Minibinder design against the ATP synthase epsilon chain

The target is the epsilon chain of ATP synthase from Prochlorococcus marinus. The site is a face of beta strands and their adjoining loops, with hydrophobic side chains in the middle and polar and charged ones around the rim.

Target sequence: MSLTLRVLAPDQSVFDGTAEEVILPSTTGLIGILPGHISLVTALDIGVMRVRTNGAWNSIALMGGFAEVEADDVTVLVNGAELGDSIDATTAEAELEQAKAKVSQMEGQEPSTEKIKAQQTFNRARARVQATK

Starting binder, 89 residues: DDDDDDDDDDRYKRFVARIIRKFAARVAARAGGDVVVIDEDDLFGDDGARFLRRLLSAVVDSDDSRLFREMYDLYNFYLDFLSRRKDDQ

Modelled complex:
Amino acid sequence: MSLTLRVLAPDQSVFDGTAEEVILPSTTGLIGILPGHISLVTALDIGVMRVRTNGAWNSIALMGGFAEVEADDVTVLVNGAELGDSIDATTAEAELEQAKAKVSQMEGQEPSTEKIKAQQTFNRARARVQATK
Amino acid sequence: DDDDDDDDDDRYKRFVARIIRKFAARVAARAGGDVVVIDEDDLFGDDGARFLRRLLSAVVDSDDSRLFREMYDLYNFYLDFLSRRKDDQ
Repeated sequence: MSLTLRVLAPDQSVFDGTAEEVILPSTTGLIGILPGHISLVTALDIGVMRVRTNGAWNSIALMGGFAEVEADDVTVLVNGAELGDSIDATTAEAELEQAKAKVSQMEGQEPSTEKIKAQQTFNRARARVQATK
Repeated sequence: DDDDDDDDDDRYKRFVARIIRKFAARVAARAGGDVVVIDEDDLFGDDGARFLRRLLSAVVDSDDSRLFREMYDLYNFYLDFLSRRKDDQ
């Protein structure tokens, strides 16, 4: 028994196939989905989802979104996602260091839109690096 | 034919609408109101943002902070999708 998994962005299908297991970065924590899972709908954090196919794990970086599980169908809706295999790890690590430095520069500053944006950029960069591993 | 180019966008819209309808049902259950159904054309037209703001308002009244956070995230997700669509026009 397997899952049907679709990871959809507005202009493309990022993944469309079968999976043995899916791990989602829900706002409530990581959720593992196996065939026979009860129906649910959840918001997703900026983070990494993992997909097991043919005994191997693959990663997809998610820039937030929503997921629905229904009758062994898993649908993940995102405004941005990247297959881990498509991410250049060296570039992603450099971008993470830049984002980390920006957040560190703002340490101790009052809350602001710029500080929130810097934190989100750091979270996205971290997810992209994690997806390469 | 251009159907293949539009299939991902139309499929995405259908799933967005389905997610929104599921959350609208949760809001109705928590706030004690009737389930409000909005069709896909209205949802992705001029009335969609107002519909979602009404749902957010109803959730505030229900004092369900978790549902409020999820609805707020859904509203921003929807606005981000609309922003992408306008760039295509």

The binder meets the site with helices 1 and 4, which cover the target's Leu8, Pro10, Val41, Phe66 and Leu77. All structures and binding effects described here, however reasonable they look, are computed and not measured. Mutations are always in the binder, and each design is built on and compared with the incumbent, the best design up to that point.

1. Aspartate 8 to glutamine with phenylalanine 15 to leucine is predicted to be neutral, and the starting design remains the incumbent. In helix 1, Asp8 lies against target Asp11 and Gln12, whereas Gln8 keeps to Gln12 and hydrogen bonds to its backbone. The smaller Leu15 still meets target Thr75 and Leu77 but no longer reaches Leu8. Binder Asp80 also loses target Asn79. Gains and losses may cancel.

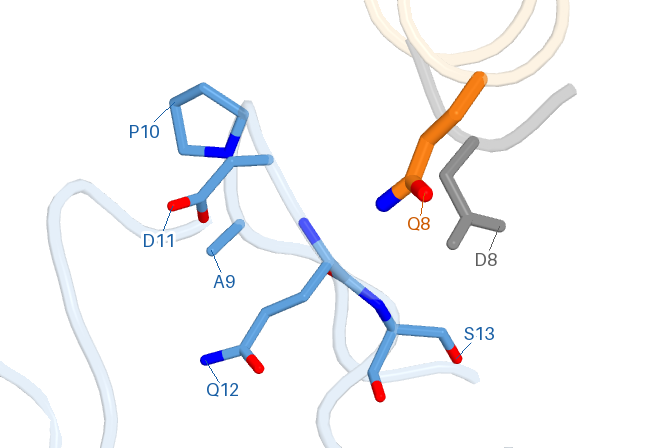
Aspartate 8 to glutamine near target Asp11 and Gln12, with the old side chain gray, the new one orange and target residues blue. The close-ups each come from a single predicted structure, whose polar contacts are dashed; some don't hold up in repeat predictions, and the text doesn't count them.

2. Glutamate 70 to methionine with leucine 74 to alanine is strongly disfavored by the calculation and is dropped. No reliable binding geometry emerges. In the incumbent's helix 4, Glu70 only grazes the target, while Leu74 rests on target Phe66. Removing that hydrophobic cover is a plausible cause, although the two mutations are not tested apart.

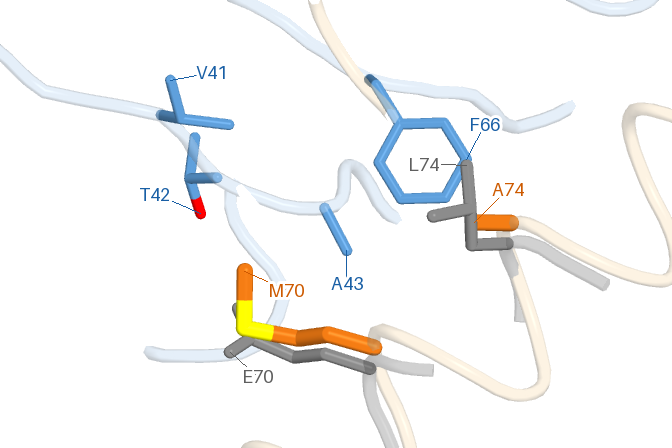
Glutamate 70 to methionine and leucine 74 to alanine, with target Thr42, Ala43 and Phe66.

3. Tyrosine 12 to phenylalanine with phenylalanine 81 to methionine ranks level with the incumbent, which stays. The ring at binder position 12 still sits on target Leu8, Ala9, Pro10 and Leu77, but without a hydroxyl it gives up hydrogen bonds to Asn79 and the Val78 backbone. In helix 4, Met81 leaves target Pro10 and only brushes Asn79, and binder Arg66 loses target Thr28. The hydroxyl appears dispensable.

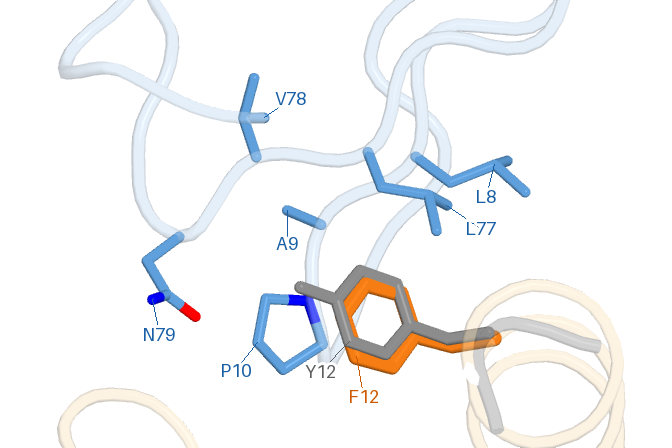
Tyrosine 12 to phenylalanine among target Leu8, Ala9, Pro10, Leu77, Val78 and Asn79.

4. Arginine 66 to glutamate with phenylalanine 77 to asparagine ranks far worse and is discarded. The variant cannot be placed on the target with confidence. In the incumbent's helix 4, Arg66 leans on target Thr28, and Phe77 spreads over target Gly65, Phe66, Leu77, Val78 and Asn79. A small polar amide is a poor substitute for a ring on this largely nonpolar patch, though the charge reversal at binder position 66 may also contribute.

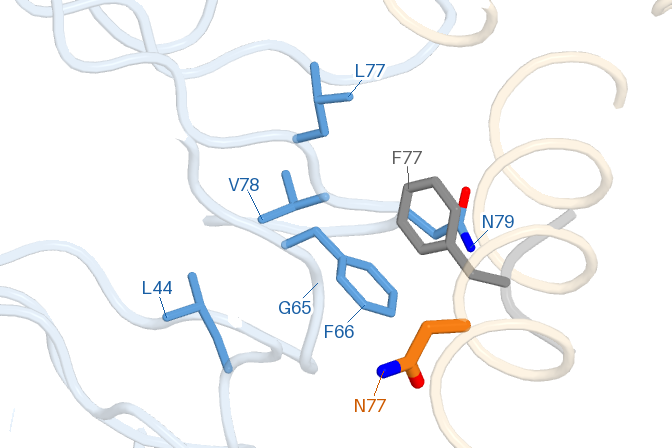
Phenylalanine 77 to asparagine, laid onto the incumbent's pose, with target Gly65, Phe66, Leu77, Val78 and Asn79.

5. Tyrosine 12 to glutamine, isoleucine 20 to valine and aspartate 80 to asparagine are together predicted to be deleterious, and none is kept. The binding geometry is again uncertain. In the incumbent, Ile20 has no consistent target contact, and Asp80 hydrogen bonds to target Asn79. Since phenylalanine is tolerated at binder position 12, losing the ring beside target Leu8 and Pro10 is a likely explanation, but it is not isolated.

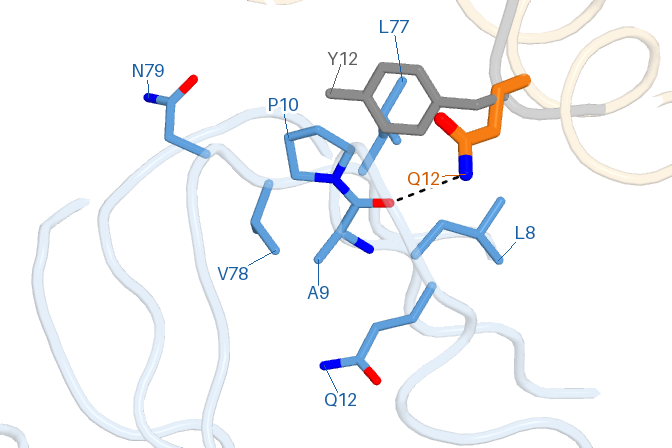
Tyrosine 12 to glutamine near target Leu8, Pro10, Leu77 and Asn79.

6. Phenylalanine 15 to glycine with glutamate 70 to aspartate is favored by the calculation and becomes the incumbent. Gly15 gives up the ring's packing on target Leu8, Thr75 and Leu77, keeping only a faint touch on Leu77. Binder Asp70 is as marginal a contact as the glutamate. Elsewhere, binder Arg18, Ile19 and Lys22 gain packing on target Glu68, Leu77 and Val41 respectively, while binder Asp80 loosens against Asn79. Removing bulk may let helix 1 settle closer, though leucine at position 15 brings no evident gain in design 1.

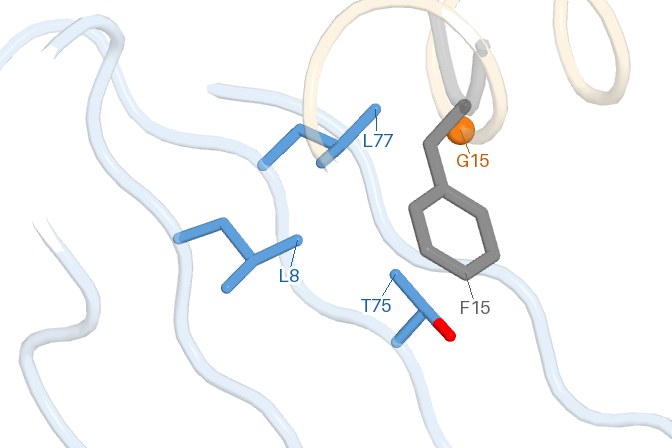
Phenylalanine 15 to glycine opposite target Leu8, Thr75 and Leu77.

7. Arginine 11 to leucine ranks better and is carried forward. The helix 1 arginine forms a salt bridge with target Asp16, whereas the leucine packs against target Arg6 and Leu8. As the only mutation, it earns the credit. Nonpolar contact here seems worth more than an exposed ion pair, and the change also removes a positive charge that lies near target Arg6 in the starting design.

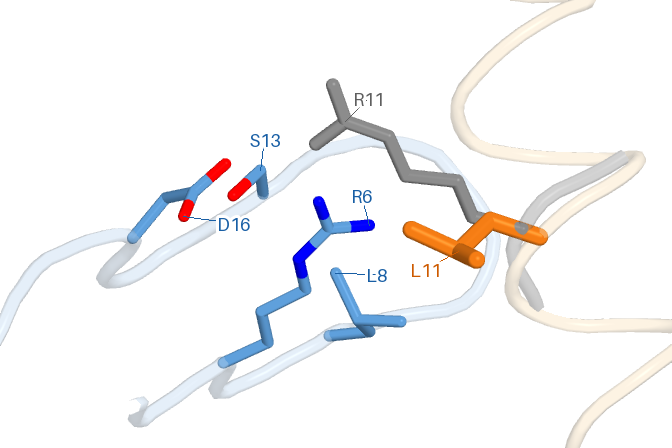
Arginine 11 to leucine beside target Arg6, Leu8 and Asp16.

8. For lysine 22 to arginine with aspartate 73 to glutamate, the prediction is neutral, so neither is kept. Binder Arg22 preserves the lysine's salt bridges to target Glu68 and Glu70 and packs on Val41 instead of Glu68. Binder Glu73, like the aspartate, scarcely reaches target Phe66. Both mutations conserve charge, which probably explains the small effect.

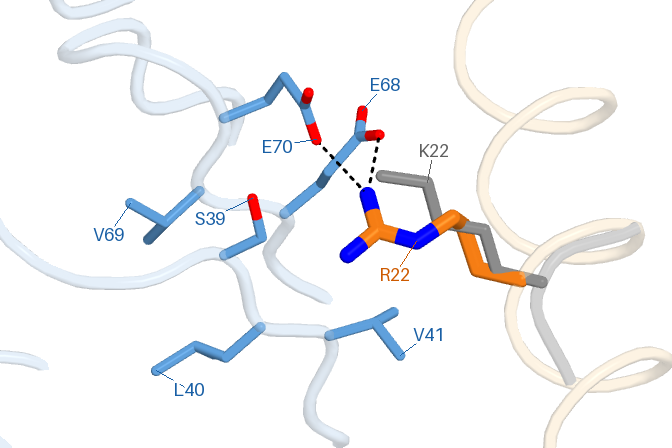
Lysine 22 to arginine with target Val41, Glu68 and Glu70.

9. Tyrosine 12 to phenylalanine, now with phenylalanine 23 to tyrosine, is predicted to be beneficial, and both enter the incumbent. Binder Phe12 retains the ring contacts while losing the hydrogen bond to the target's Val78 backbone. Farther along helix 1, Tyr23 covers target Val41 and Phe66 just as the phenylalanine does. The contacts do not explain the gain, and since Phe12 also appears in the neutral design 3, partner mutations or background may matter.

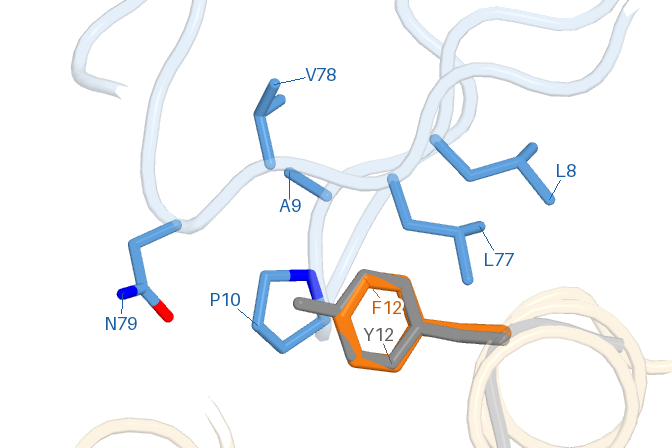
Tyrosine 12 to phenylalanine with target Leu8, Ala9, Pro10, Leu77 and Val78.

10. The calculation favors aspartate 9 to arginine with aspartate 70 to glutamate, giving a new incumbent. In helix 1, Asp9 only skims target Pro10, but Arg9 forms a salt bridge with target Asp11, so a positive charge plausibly suits this acidic loop. The restored binder Glu70 now packs on target Ala43, and binder Arg18 gains a hydrogen bond to target Thr75. Either mutation could be responsible, and improved designs have now carried both acids at position 70.

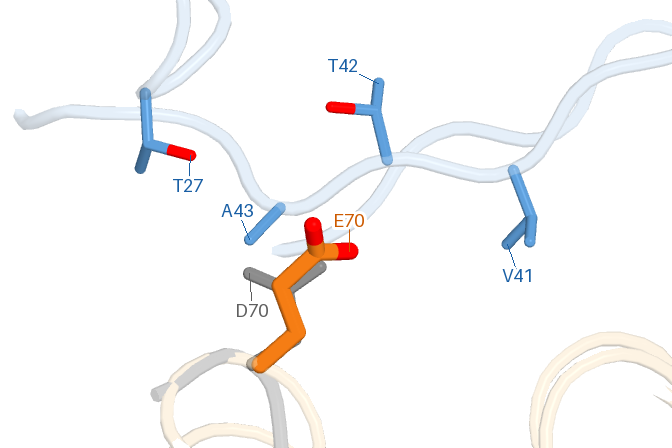
Aspartate 70 to glutamate near target Thr27, Val41, Thr42 and Ala43.

11. Aspartate 8 to isoleucine, aspartate 73 to methionine and arginine 85 to leucine together rank better, and all are kept. Ile8 trades the aspartate's packing and backbone hydrogen bond at target Ser13 for packing on Asp11, while staying against Gln12. In helix 4, Met73 reaches target Thr27 and Ala43, and position 85 has no stable contact before or after. Binder Val16 loosens from target Leu77, and binder Arg18 loses its bond to Thr75. Added nonpolar contact may outweigh these losses, consistent with polar replacements at positions 8 and 73 appearing only in neutral designs.

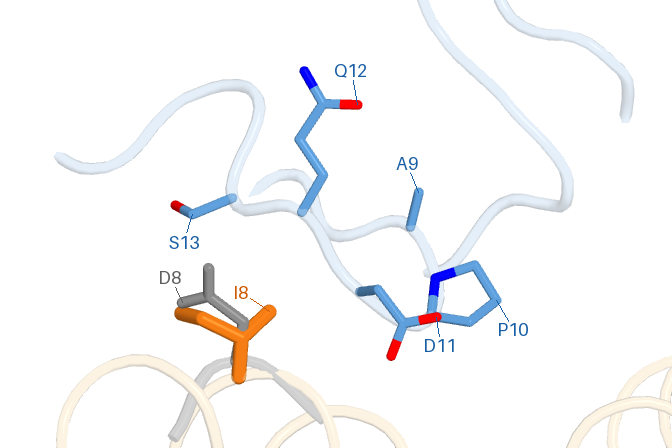
Aspartate 8 to isoleucine beside target Asp11, Gln12 and Ser13.

12. Glycine 33 to valine with methionine 71 to leucine leaves the ranking essentially unchanged and is not adopted. Position 33 is in a binder loop and position 71 in helix 4. Neither engages the target consistently with either side chain.

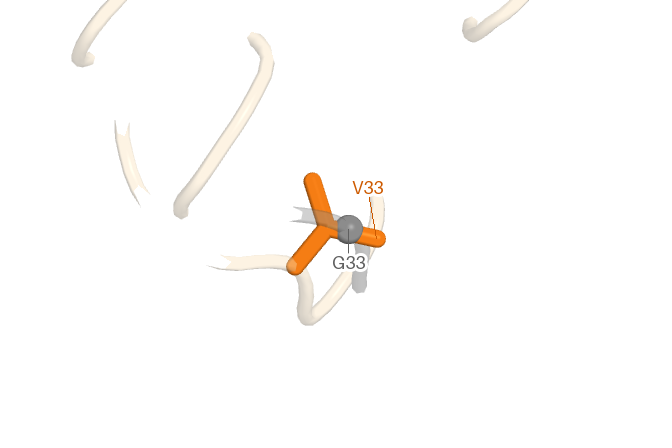
Glycine 33 to valine, with no target residue near enough to draw.

13. Valine 35 to isoleucine with alanine 49 to proline is predicted to be neutral, and the incumbent stands. These positions, in a binder loop and helix 3, have no lasting target contact. Even proline, which often disrupts helices, appears tolerated here.

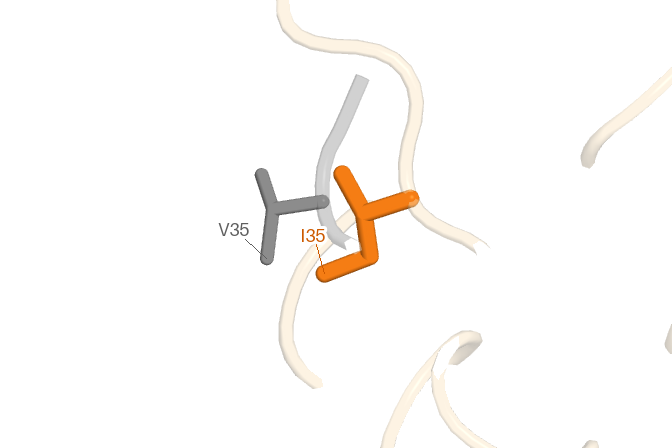
Valine 35 to isoleucine, with no target residue in drawing range.

14. Valine 60 to alanine is neither favored nor disfavored by the calculation and is not retained. This binder loop position stays off the interface. Binder Tyr23 gains a hydrogen bond to the target's Ala43 backbone, with no evident benefit.

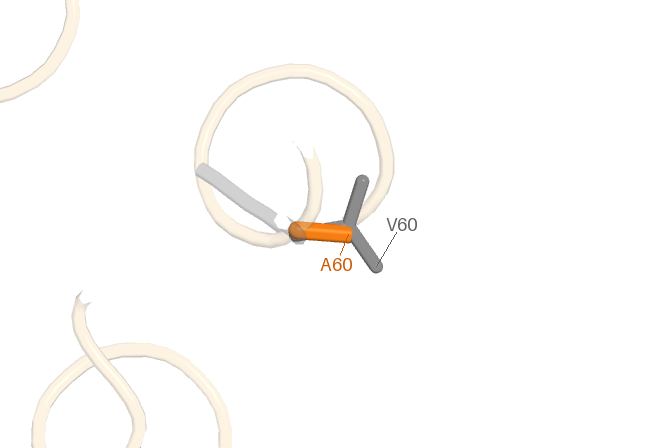
Valine 60 to alanine, with no target residue close enough to show.

15. Serine 83 to alanine with arginine 84 to phenylalanine ranks about the same, leaving the incumbent in place. In helix 4, position 83 does not engage the target. Arg84 lies on target Pro10 and pairs with Asp11, whereas Phe84 packs on both without the charge. The salt bridge from binder Arg9 to target Asp11 also disappears, so ring packing may offset the lost ion pairs.

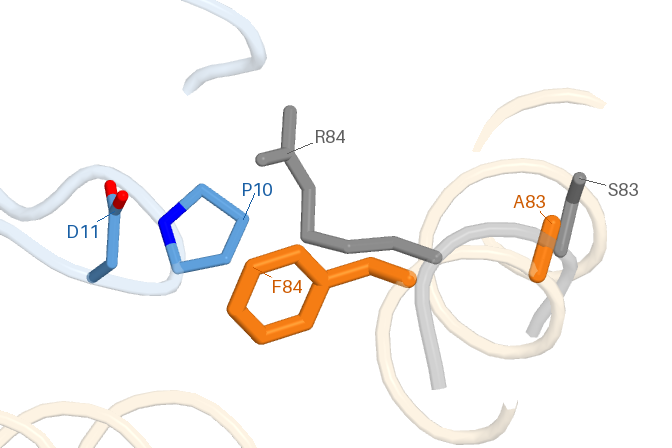
Arginine 84 to phenylalanine and serine 83 to alanine beside target Pro10 and Asp11.

16. Aspartate 5 to glycine with valine 16 to leucine makes no appreciable predicted difference and is set aside. In helix 1, Gly5 comes only marginally into contact with target Asp11, and Leu16 grazes target Leu77 just as the valine does. The bond from binder Tyr23 to the target's Ala43 backbone appears again, still without an advantage.

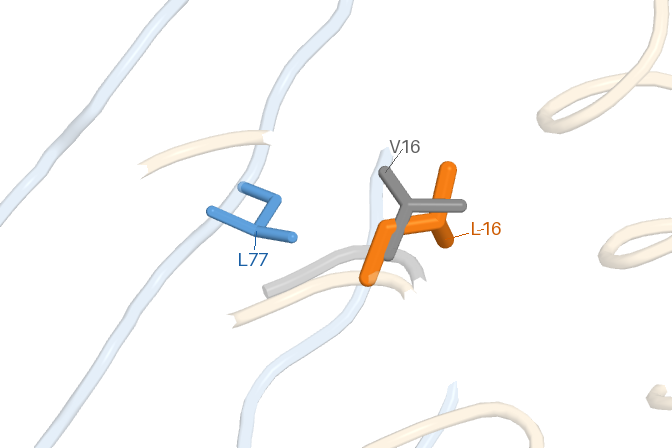
Valine 16 to leucine next to target Leu77.

The best overall is design 11, which ranks far better than the start and has a confidently predicted interface. It differs from the starting binder by Ile8, Arg9, Leu11, Phe12, Gly15, Tyr23, Met73 and Leu85.

Final sequence: DDDDDDDIRDLFKRGVARIIRKYAARVAARAGGDVVVIDEDDLFGDDGARFLRRLLSAVVDSDDSRLFREMYMLYNFYLDFLSRLKDDQ

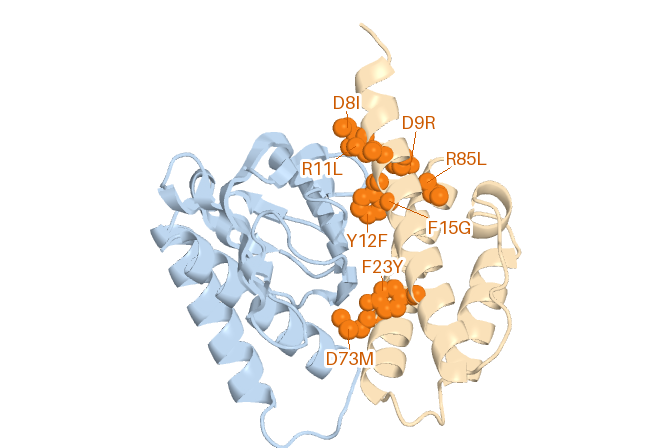
The final complex, with the target pale blue, the binder pale orange and side chains that differ from the start as orange spheres.

The predictions favor a binder that covers the target's hydrophobic center with rings and large aliphatic side chains. Binder position 12 suits an aromatic ring over target Leu8, Pro10 and Leu77, with no hydroxyl required. Binder Ile19, Tyr23, Leu74 and Phe77 gather around target Phe66, and binder Phe81 rests on target Pro10. Glycine is accommodated at position 15. Leucine is favored over arginine at position 11, although its packing is not among the final model's firm contacts. Nonpolar residues at positions 8 and 73 are supported only in combination.

At the rim, the favored design places binder Arg18 and Lys22 against target Glu68, with Lys22 also reaching target Glu70. Binder Arg9 and Arg84 pair with target Asp11, though these bridges appear replaceable, and binder Asp88 remains as a possibly repulsive neighbor of that acid. The predictions argue against small or polar replacements at binder positions 12, 74 and 77, each tested only alongside other mutations, and offer little reward for changes confined to positions away from the interface.